# A nanobody against a DUF6881 domain-containing protein

The starting design is a nanobody set against a DUF6881 domain-containing protein from Ponticaulis sp., with CDR3 lying along a largely hydrophobic patch and CDR2 facing a cluster of glutamates. All structures and binding effects here are computed, not measured, and may be mistaken.

Target sequence: MADYLAVSWRHDFEEEPDLIYYEVQEDSSVTRMVEHFKDGALVRDNLELATAREDSETPLTCLCGGQFPAADKIDQVMKPPQFDVKPIAPRRFEGLFRAARNKD

Starting nanobody: QVQLVESGGGSVQAGGSLRLSCAASGYKASRLNMGWFRQAPGKEREGVAALRRSTLRAYYADSVKGRFTVSLDNAKNTVYLQMNSLKPEDTALYYCAAMNYVIPSNLDEAVYDYWGQGTQVTVSA

Structure prediction before any mutation:
């Protein structure tokens, strides 16, 4: 069973997301992601697309395939108040993922 | 089983330039966010620059902003650190590092799982 997390990220960069959503498996692997940008854009990625890109000559940019920090390490790795990590409902993640455009 | 191999270190006069390279290899190496760290004699290791693969945006310590530039050759899975306007206080052993976490880029060494052997940079007054 996967966990669904929303990460708020406080920063002044215009081209970086201010909210990142993760689908995290029991082994801590990230299989899907959605980034929310300050202009309102939603950009998604998933492990299947990331894996396919690795076999191509196109430069690879990958949001998925790595790990999300274990619950007992979150504050060390994603330090408040710059980061705030909260659970979200699976259906909310699905809605965001469907609305998002594919990572180029 | 990720290996990181730094190169390009050396000695240079103040105001000079050097370009460091870090070649990454091994399982999933092409997915890892990478960064540069340095340790001067008698000091704690500190973050210098980090690269977020998803956006290709680089993040810099205040002490190097405007002088250092990180870039990626994705085909070679190699990260570069272009170091310009070097100062004696930039003298350090420079490390390449990679993290297994899919989180925003970070200058905190605690989030990095893989480390190279380091390459020495010495800047003369």

Residues are numbered sequentially along each chain, not by an antibody scheme. In CDR3, Asn100 and Val102 form backbone hydrogen bonds with target Gln67. Ile103 rests on target Pro69 and Met78, and Pro104 on target Trp9, Ile20 and Phe83. In CDR2, Arg52 and Arg57 pair with the glutamates, while Arg31 in CDR1 forms a salt bridge with target Glu54.

Each design alters the best design so far and is compared with it.

## Lys28His + Ile103Asp

This pair is predicted to destabilize the complex severely. Lys28 donates a hydrogen bond to the backbone of target Gly65, and Ile103 covers target Pro69 and Met78, but the variant has no reliable placement in which to trace new contacts. A carboxylate on that nonpolar surface is a plausible cause, though neither change is tested alone.

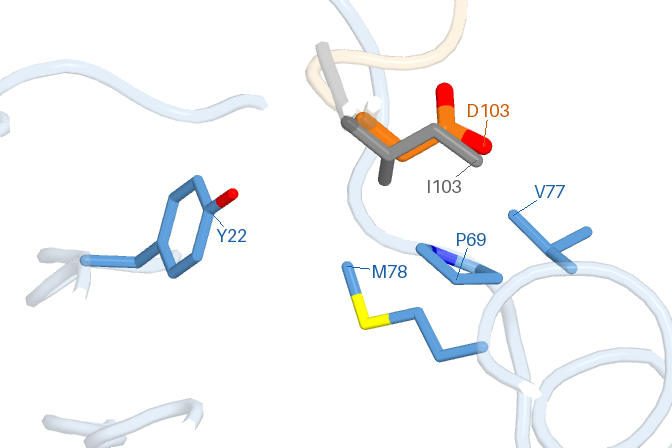
Ile103Asp near target Tyr22, Pro69, Val77 and Met78, with the old side chain gray, the new one orange and target residues blue. Here and below, any dashes link polar atoms that lie close in one sampled model; the discussion ignores those that don't recur across predictions.

## Arg31Lys + Tyr101Leu

Computed binding stays about level. In CDR1, Lys31 gives up arginine's salt bridge to target Glu54 and lies against target Cys64. In CDR3, Leu101 keeps tyrosine's contacts with target Gln67 and Pro69 but not Phe68. Neither the salt bridge nor the ring appears essential, and the starting design stays in place.

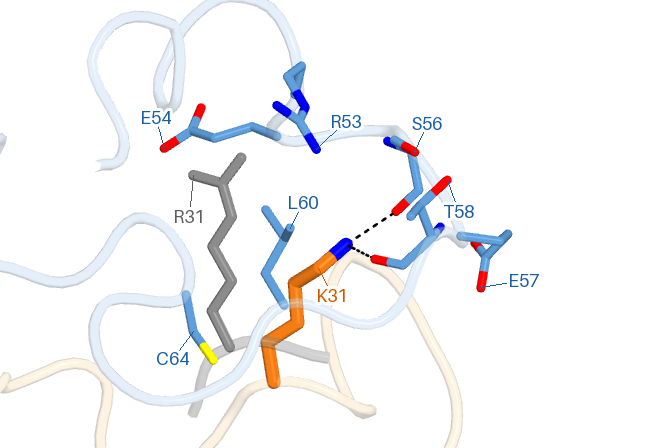
Arg31Lys among target residues including Glu54, Leu60 and Cys64.

## Arg57Lys + Pro104Trp

The design ranks lower. Lys57 still touches target Glu16 but loses arginine's contact with target Phe13 and its salt bridge to Glu15. Trp104 meets target Trp9 and Ile20 but, unlike proline, misses Phe83, and binder Tyr101 and Asn106 also lose contacts. The bulky indole may displace CDR3, although the lost charge pair could matter too.

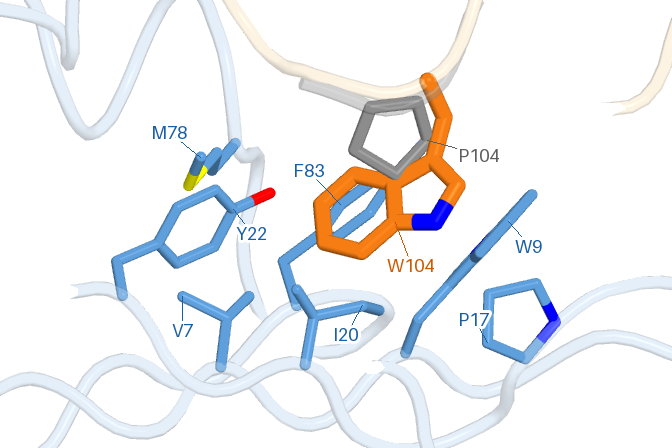
Pro104Trp with target Trp9, Ile20, Phe83 and their neighbors.

## Arg53Pro + Leu56Phe

These CDR2 changes leave the ranking essentially unchanged. Binder Arg53 only grazes target Leu60 and Thr61, and proline makes no lasting contact. Phe56 reaches target Pro59, which leucine does not hold here. Salt bridges appear to target Asp55 and Lys73 while hydrogen bonds from binder Thr55 and Asn106 disappear, so gains and losses may cancel.

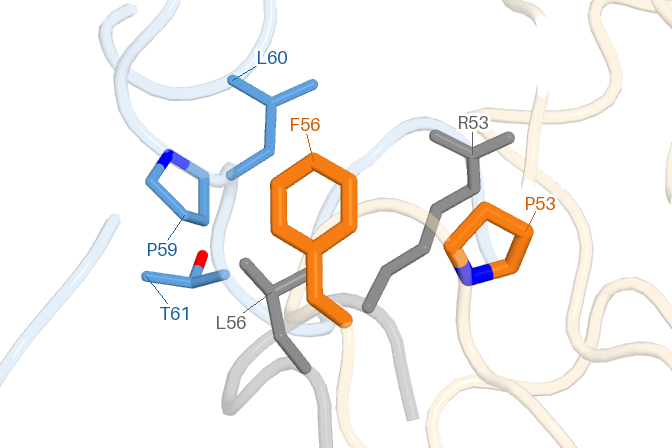
Arg53Pro + Leu56Phe beside target Pro59, Leu60 and Thr61.

## Arg31Leu + Arg52Glu

The complex is predicted to be about as stable as before. Leu31 drops the salt bridge to target Glu54 and skims the loop around target Cys64. Glu52 replaces salt bridges to target Glu16 and Glu35 with a faint touch on Glu16. Reversing a charge beside these acids would be expected to hurt, and the contacts do not explain the tolerance.

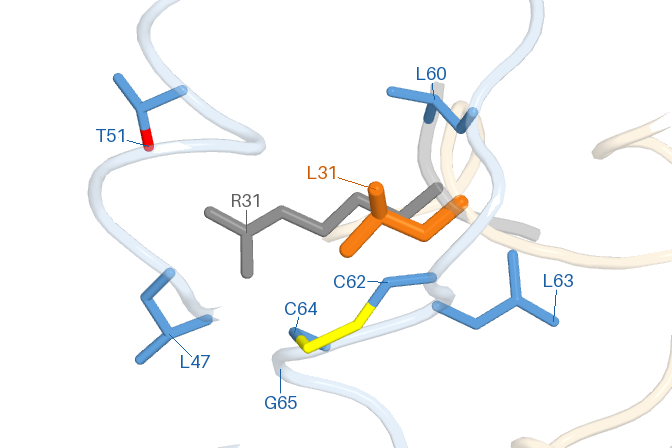
Arg31Leu near target Leu60, Cys62, Leu63, Cys64 and Gly65.

## Lys28Ser + Arg31Asn

Computed binding hardly moves. Ser28 loses lysine's hydrogen bond to target Gly65, and Asn31 only brushes that glycine, with no bridge to target Glu54. Elsewhere, binder Asp113 pairs with target Lys73, and the Thr55 and Asn106 hydrogen bonds drop out. The positive charges in CDR1 seem dispensable.

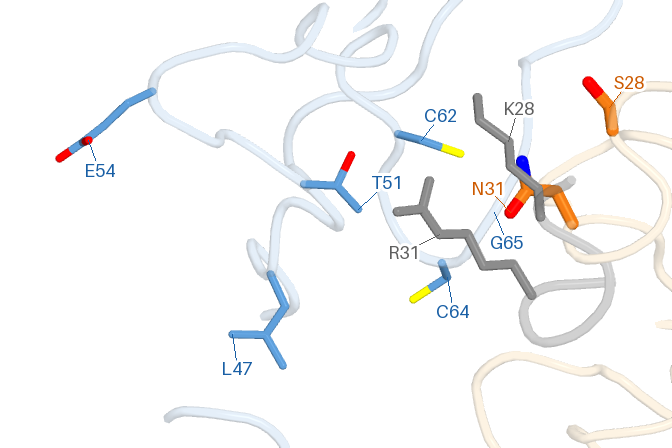
Lys28Ser + Arg31Asn near target Glu54, Cys62, Cys64 and Gly65.

## Thr55Val + Asn100Ser

This design ranks alongside the start. Valine lacks the hydroxyl with which Thr55 bonds to target Glu16, and makes only light contact. Ser100 retains asparagine's hydrogen bond to target Gln67, as expected for an interaction between two backbones.

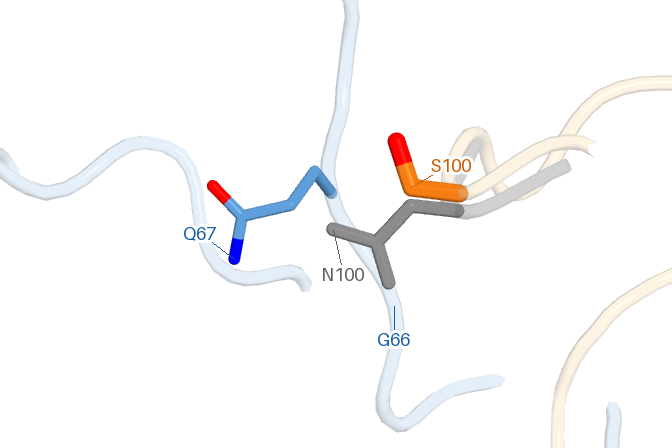
Asn100Ser beside target Gly66 and Gln67.

## Asn100Lys + Val111Ala

The nanobody is predicted to bind more tightly, making this the best design so far. Lys100 keeps the backbone bond to target Gln67 and adds packing against it, while Ala111 gives up most of valine's contact with target Val77. Lysine's long aliphatic stem is a plausible source of the gain, but the two CDR3 changes are not separated. Both carry forward.

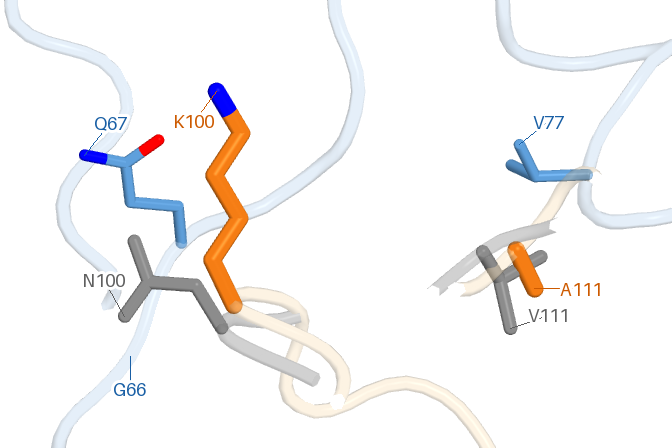
Asn100Lys + Val111Ala with target Gly66, Gln67 and Val77.

## Thr55Ile + Ile103Tyr

Computed binding falls sharply, and the model cannot place the nanobody with confidence. Before the change, Thr55 rests on target Glu16, and Ile103 fits among target Phe68, Pro69, Val77 and Met78. Since the earlier design with valine at 55 holds its rank, suspicion falls on Tyr103, whose long, rigid ring may not fit where a compact branched chain does.

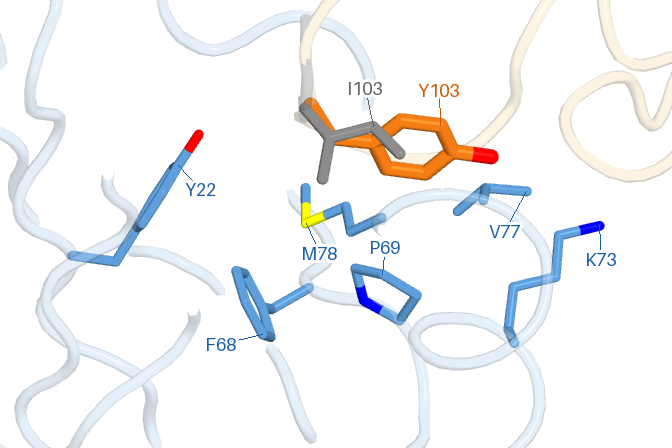
Ile103Tyr amid target residues including Phe68, Pro69, Val77 and Met78.

## Ser30Pro + Arg53Thr

The ranking shows no real difference. In CDR1, Ser30 only skirts target Leu60, whereas proline settles against target Gly65. In CDR2, threonine remains as marginal near target Thr61 as arginine is. Both positions seem peripheral, and neither change is kept.

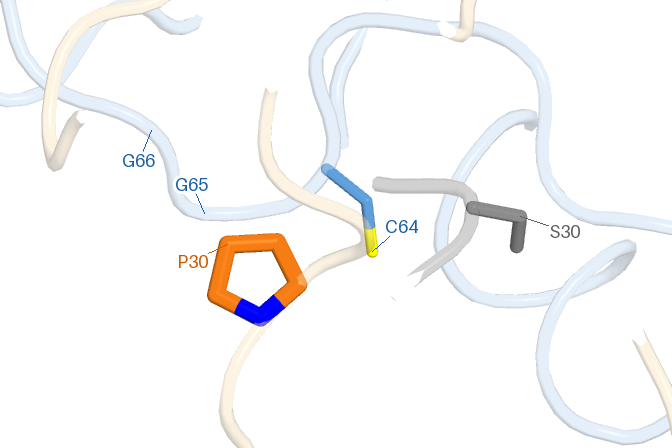
Ser30Pro near target Cys64, Gly65 and Gly66, with the old binder laid onto the new pose.

## Ser30Ala + Val102Trp

The design ranks far lower, with no dependable binding pose. Ser30 has little contact to lose. Val102, however, nestles against target Tyr22, Val30, Met33 and Gly66 while its backbone bonds to Tyr22 and Gln67. Tryptophan probably overfills this space and disrupts those bonds, though Ala30 is not independently cleared.

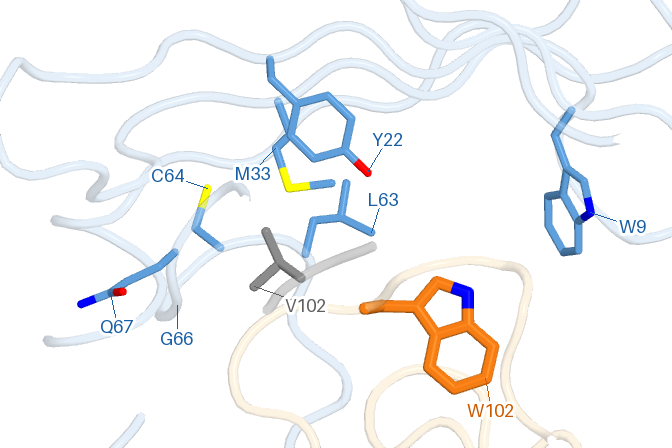
Val102Trp near target Tyr22, Met33, Gly66 and Gln67, with the variant laid onto the earlier design's pose.

## Ser30Gly + Ile103Arg

Much weaker binding is predicted. Gly30 grazes target Leu60 just as serine does. Arg103 touches target Val77 and Met78 and bonds to the Val77 backbone, but abandons isoleucine's contacts with Phe68 and Pro69. The nanobody shifts, and its Val102 loses the bond to target Tyr22. A new polar contact apparently cannot replace a close hydrophobic fit.

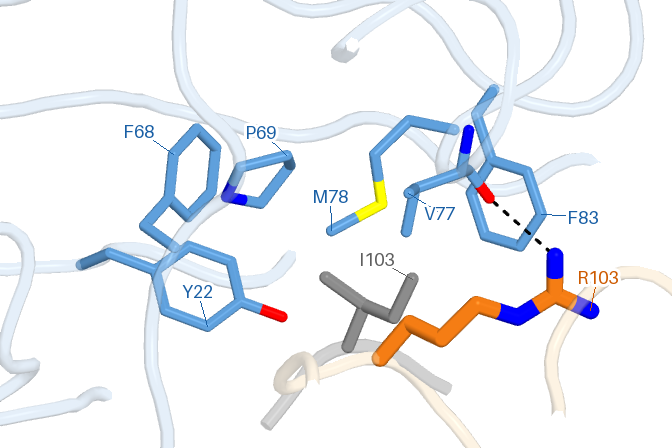
Ile103Arg with target Tyr22, Phe68, Pro69, Val77, Met78 and Phe83.

## Lys28Gly + Asp108Asn

This pair is predicted to stabilize the complex, and both changes join the best design so far. Gly28 loses the contact lysine now makes with target Glu54. In CDR3, Asn108 trades aspartate's salt bridge to target Lys79 for packing on that lysine and hydrogen bonds to the backbone of target Gln76 and Val77, while binder Asn106 releases Val77. An amide can donate to carbonyls where a carboxylate cannot, which may explain the gain, though Gly28 could contribute.

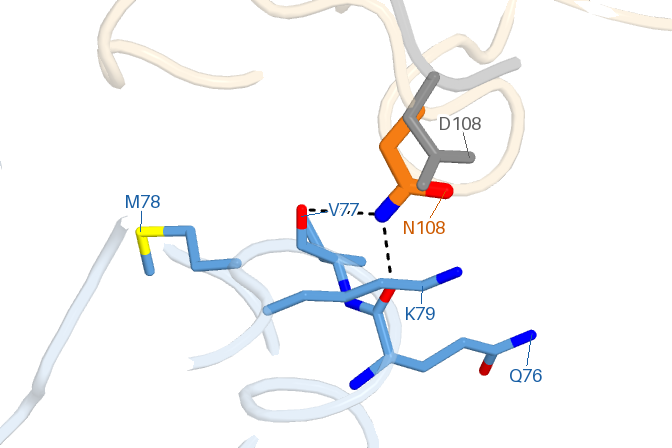
Asp108Asn beside target Gln76, Val77, Met78 and Lys79.

## Lys100Trp + Asn108Gly

Computed binding goes down. Trp100 preserves the backbone bond to target Gln67 and spreads onto target Gly66, but lacks a further hydrogen bond that lysine makes to Gln67 at this stage. Gly108 loses asparagine's hold on target Gln76, Val77 and Lys79. Either loss could account for the decline.

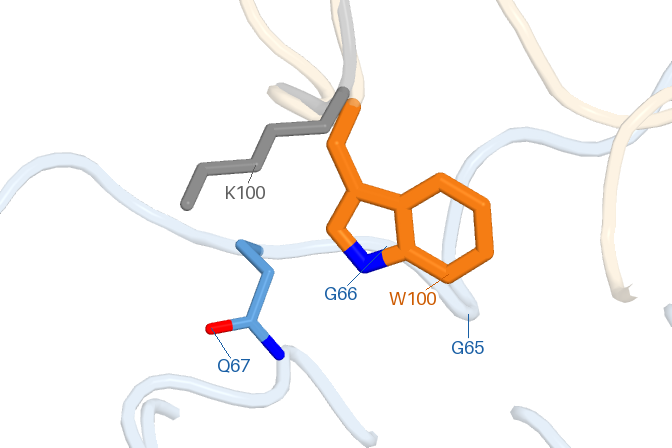
Lys100Trp against target Gly65, Gly66 and Gln67.

## Thr55Ser + Ser105Ala

The design ranks higher and becomes the best design so far, carrying both changes forward. In CDR2, Ser55 keeps the hydrogen bond to target Glu16 without threonine's packing. Position 105 in CDR3 has no persistent target contact as serine or alanine. The contacts leave the gain unexplained, though an effect on loop shape is possible.

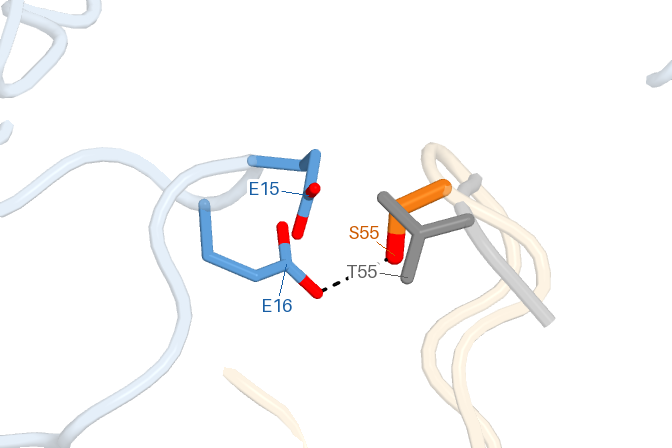
Thr55Ser beside target Glu15 and Glu16.

## Ser54Ile + Pro104Val

These changes are predicted to destabilize the complex strongly. In CDR2, Ile54 touches target Lys103 instead of serine's partner, Thr61. Val104 retains target Trp9 and Phe83 but loses proline's contact with Ile20, and binder Arg31 stops packing against target Gly65. Like tryptophan earlier, valine covers only part of the patch and lacks proline's backbone constraint, but Ile54 may share responsibility.

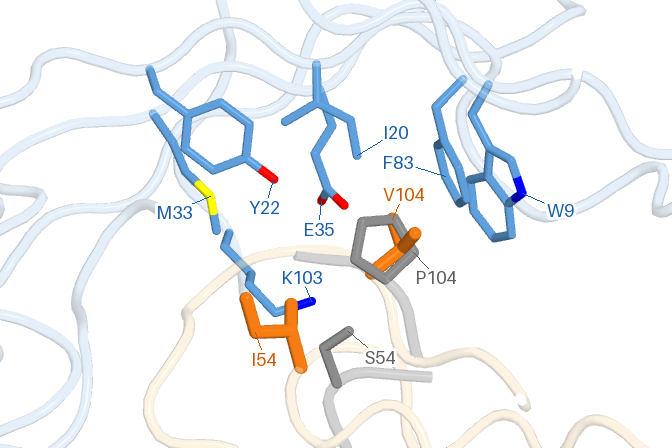
Ser54Ile + Pro104Val with target residues including Trp9, Ile20, Phe83 and Lys103.

## Ser30Val + Arg31Ser

Predicted binding is much the same. Val30 loses serine's slight touch on target Glu54. Arg31 by now lies along target Cys62, Cys64 and Gly65, bonding to the backbone of the latter two, whereas Ser31 only meets target Thr61. CDR1 again seems to contribute less than its contacts suggest, and neither change is kept.

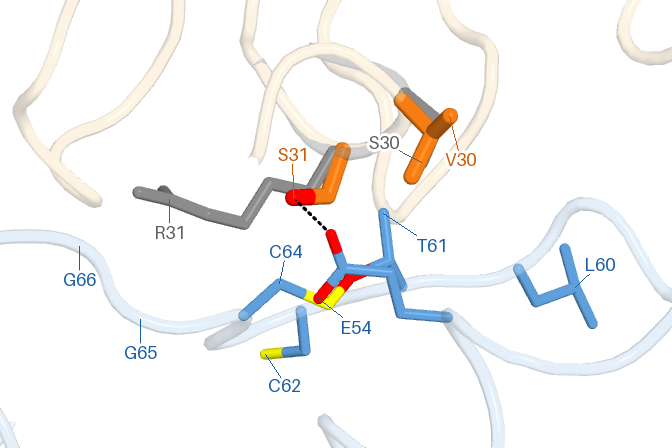
Ser30Val + Arg31Ser near target Glu54, Thr61, Cys62, Cys64 and Gly65.

## The final design

The best design overall carries Lys28Gly + Thr55Ser + Asn100Lys + Ser105Ala + Asp108Asn + Val111Ala. It ranks far higher than the start, and its interface is modelled with confidence.

Final nanobody: QVQLVESGGGSVQAGGSLRLSCAASGYGASRLNMGWFRQAPGKEREGVAALRRSSLRAYYADSVKGRFTVSLDNAKNTVYLQMNSLKPEDTALYYCAAMKYVIPANLNEAAYDYWGQGTQVTVSA

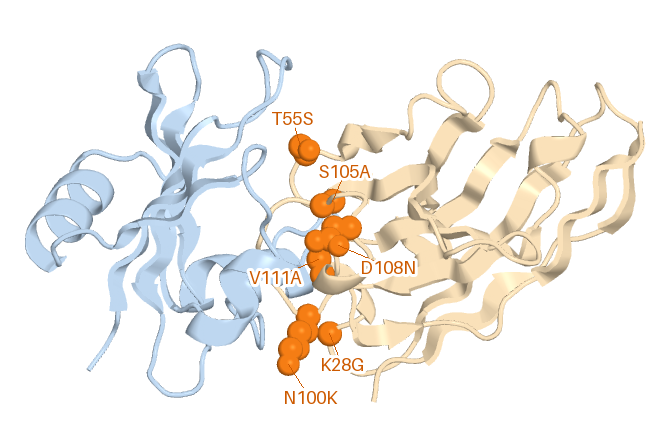
The whole final complex, with the target pale blue, the binder pale orange and side chains that differ from the start as orange spheres.

## What the predictions favor

The predictions favor a compact hydrophobic core in CDR3, with backbone bonds to target Gln67 and Tyr22. Binder Val102 fits by target Tyr22 and Val30, Ile103 by Phe68, Pro69 and Met78, and Pro104 by Trp9, Ile20 and Phe83. Every design altering one of these three ranks lower, although each includes another change. The apparent things to avoid are bulky aromatics in this core, charge at 103 and loss of the proline.

Around the core, the higher-ranking designs have lysine at 100 along target Gln67 and a neutral amide at 108 facing the backbone of target Gln76 and Val77. In CDR2, the best design meets target Glu15, Glu16 and Glu35 with Arg52, Arg57 and the hydroxyls of Ser55 and Tyr59, though neither Arg52 nor a hydroxyl at 55 appears essential.

Binder positions 28, 30, 31 and 53 accept varied side chains. Against this target, the predictions favor preserving the fit of CDR3 and refining its flanks over adding salt bridges at the rim.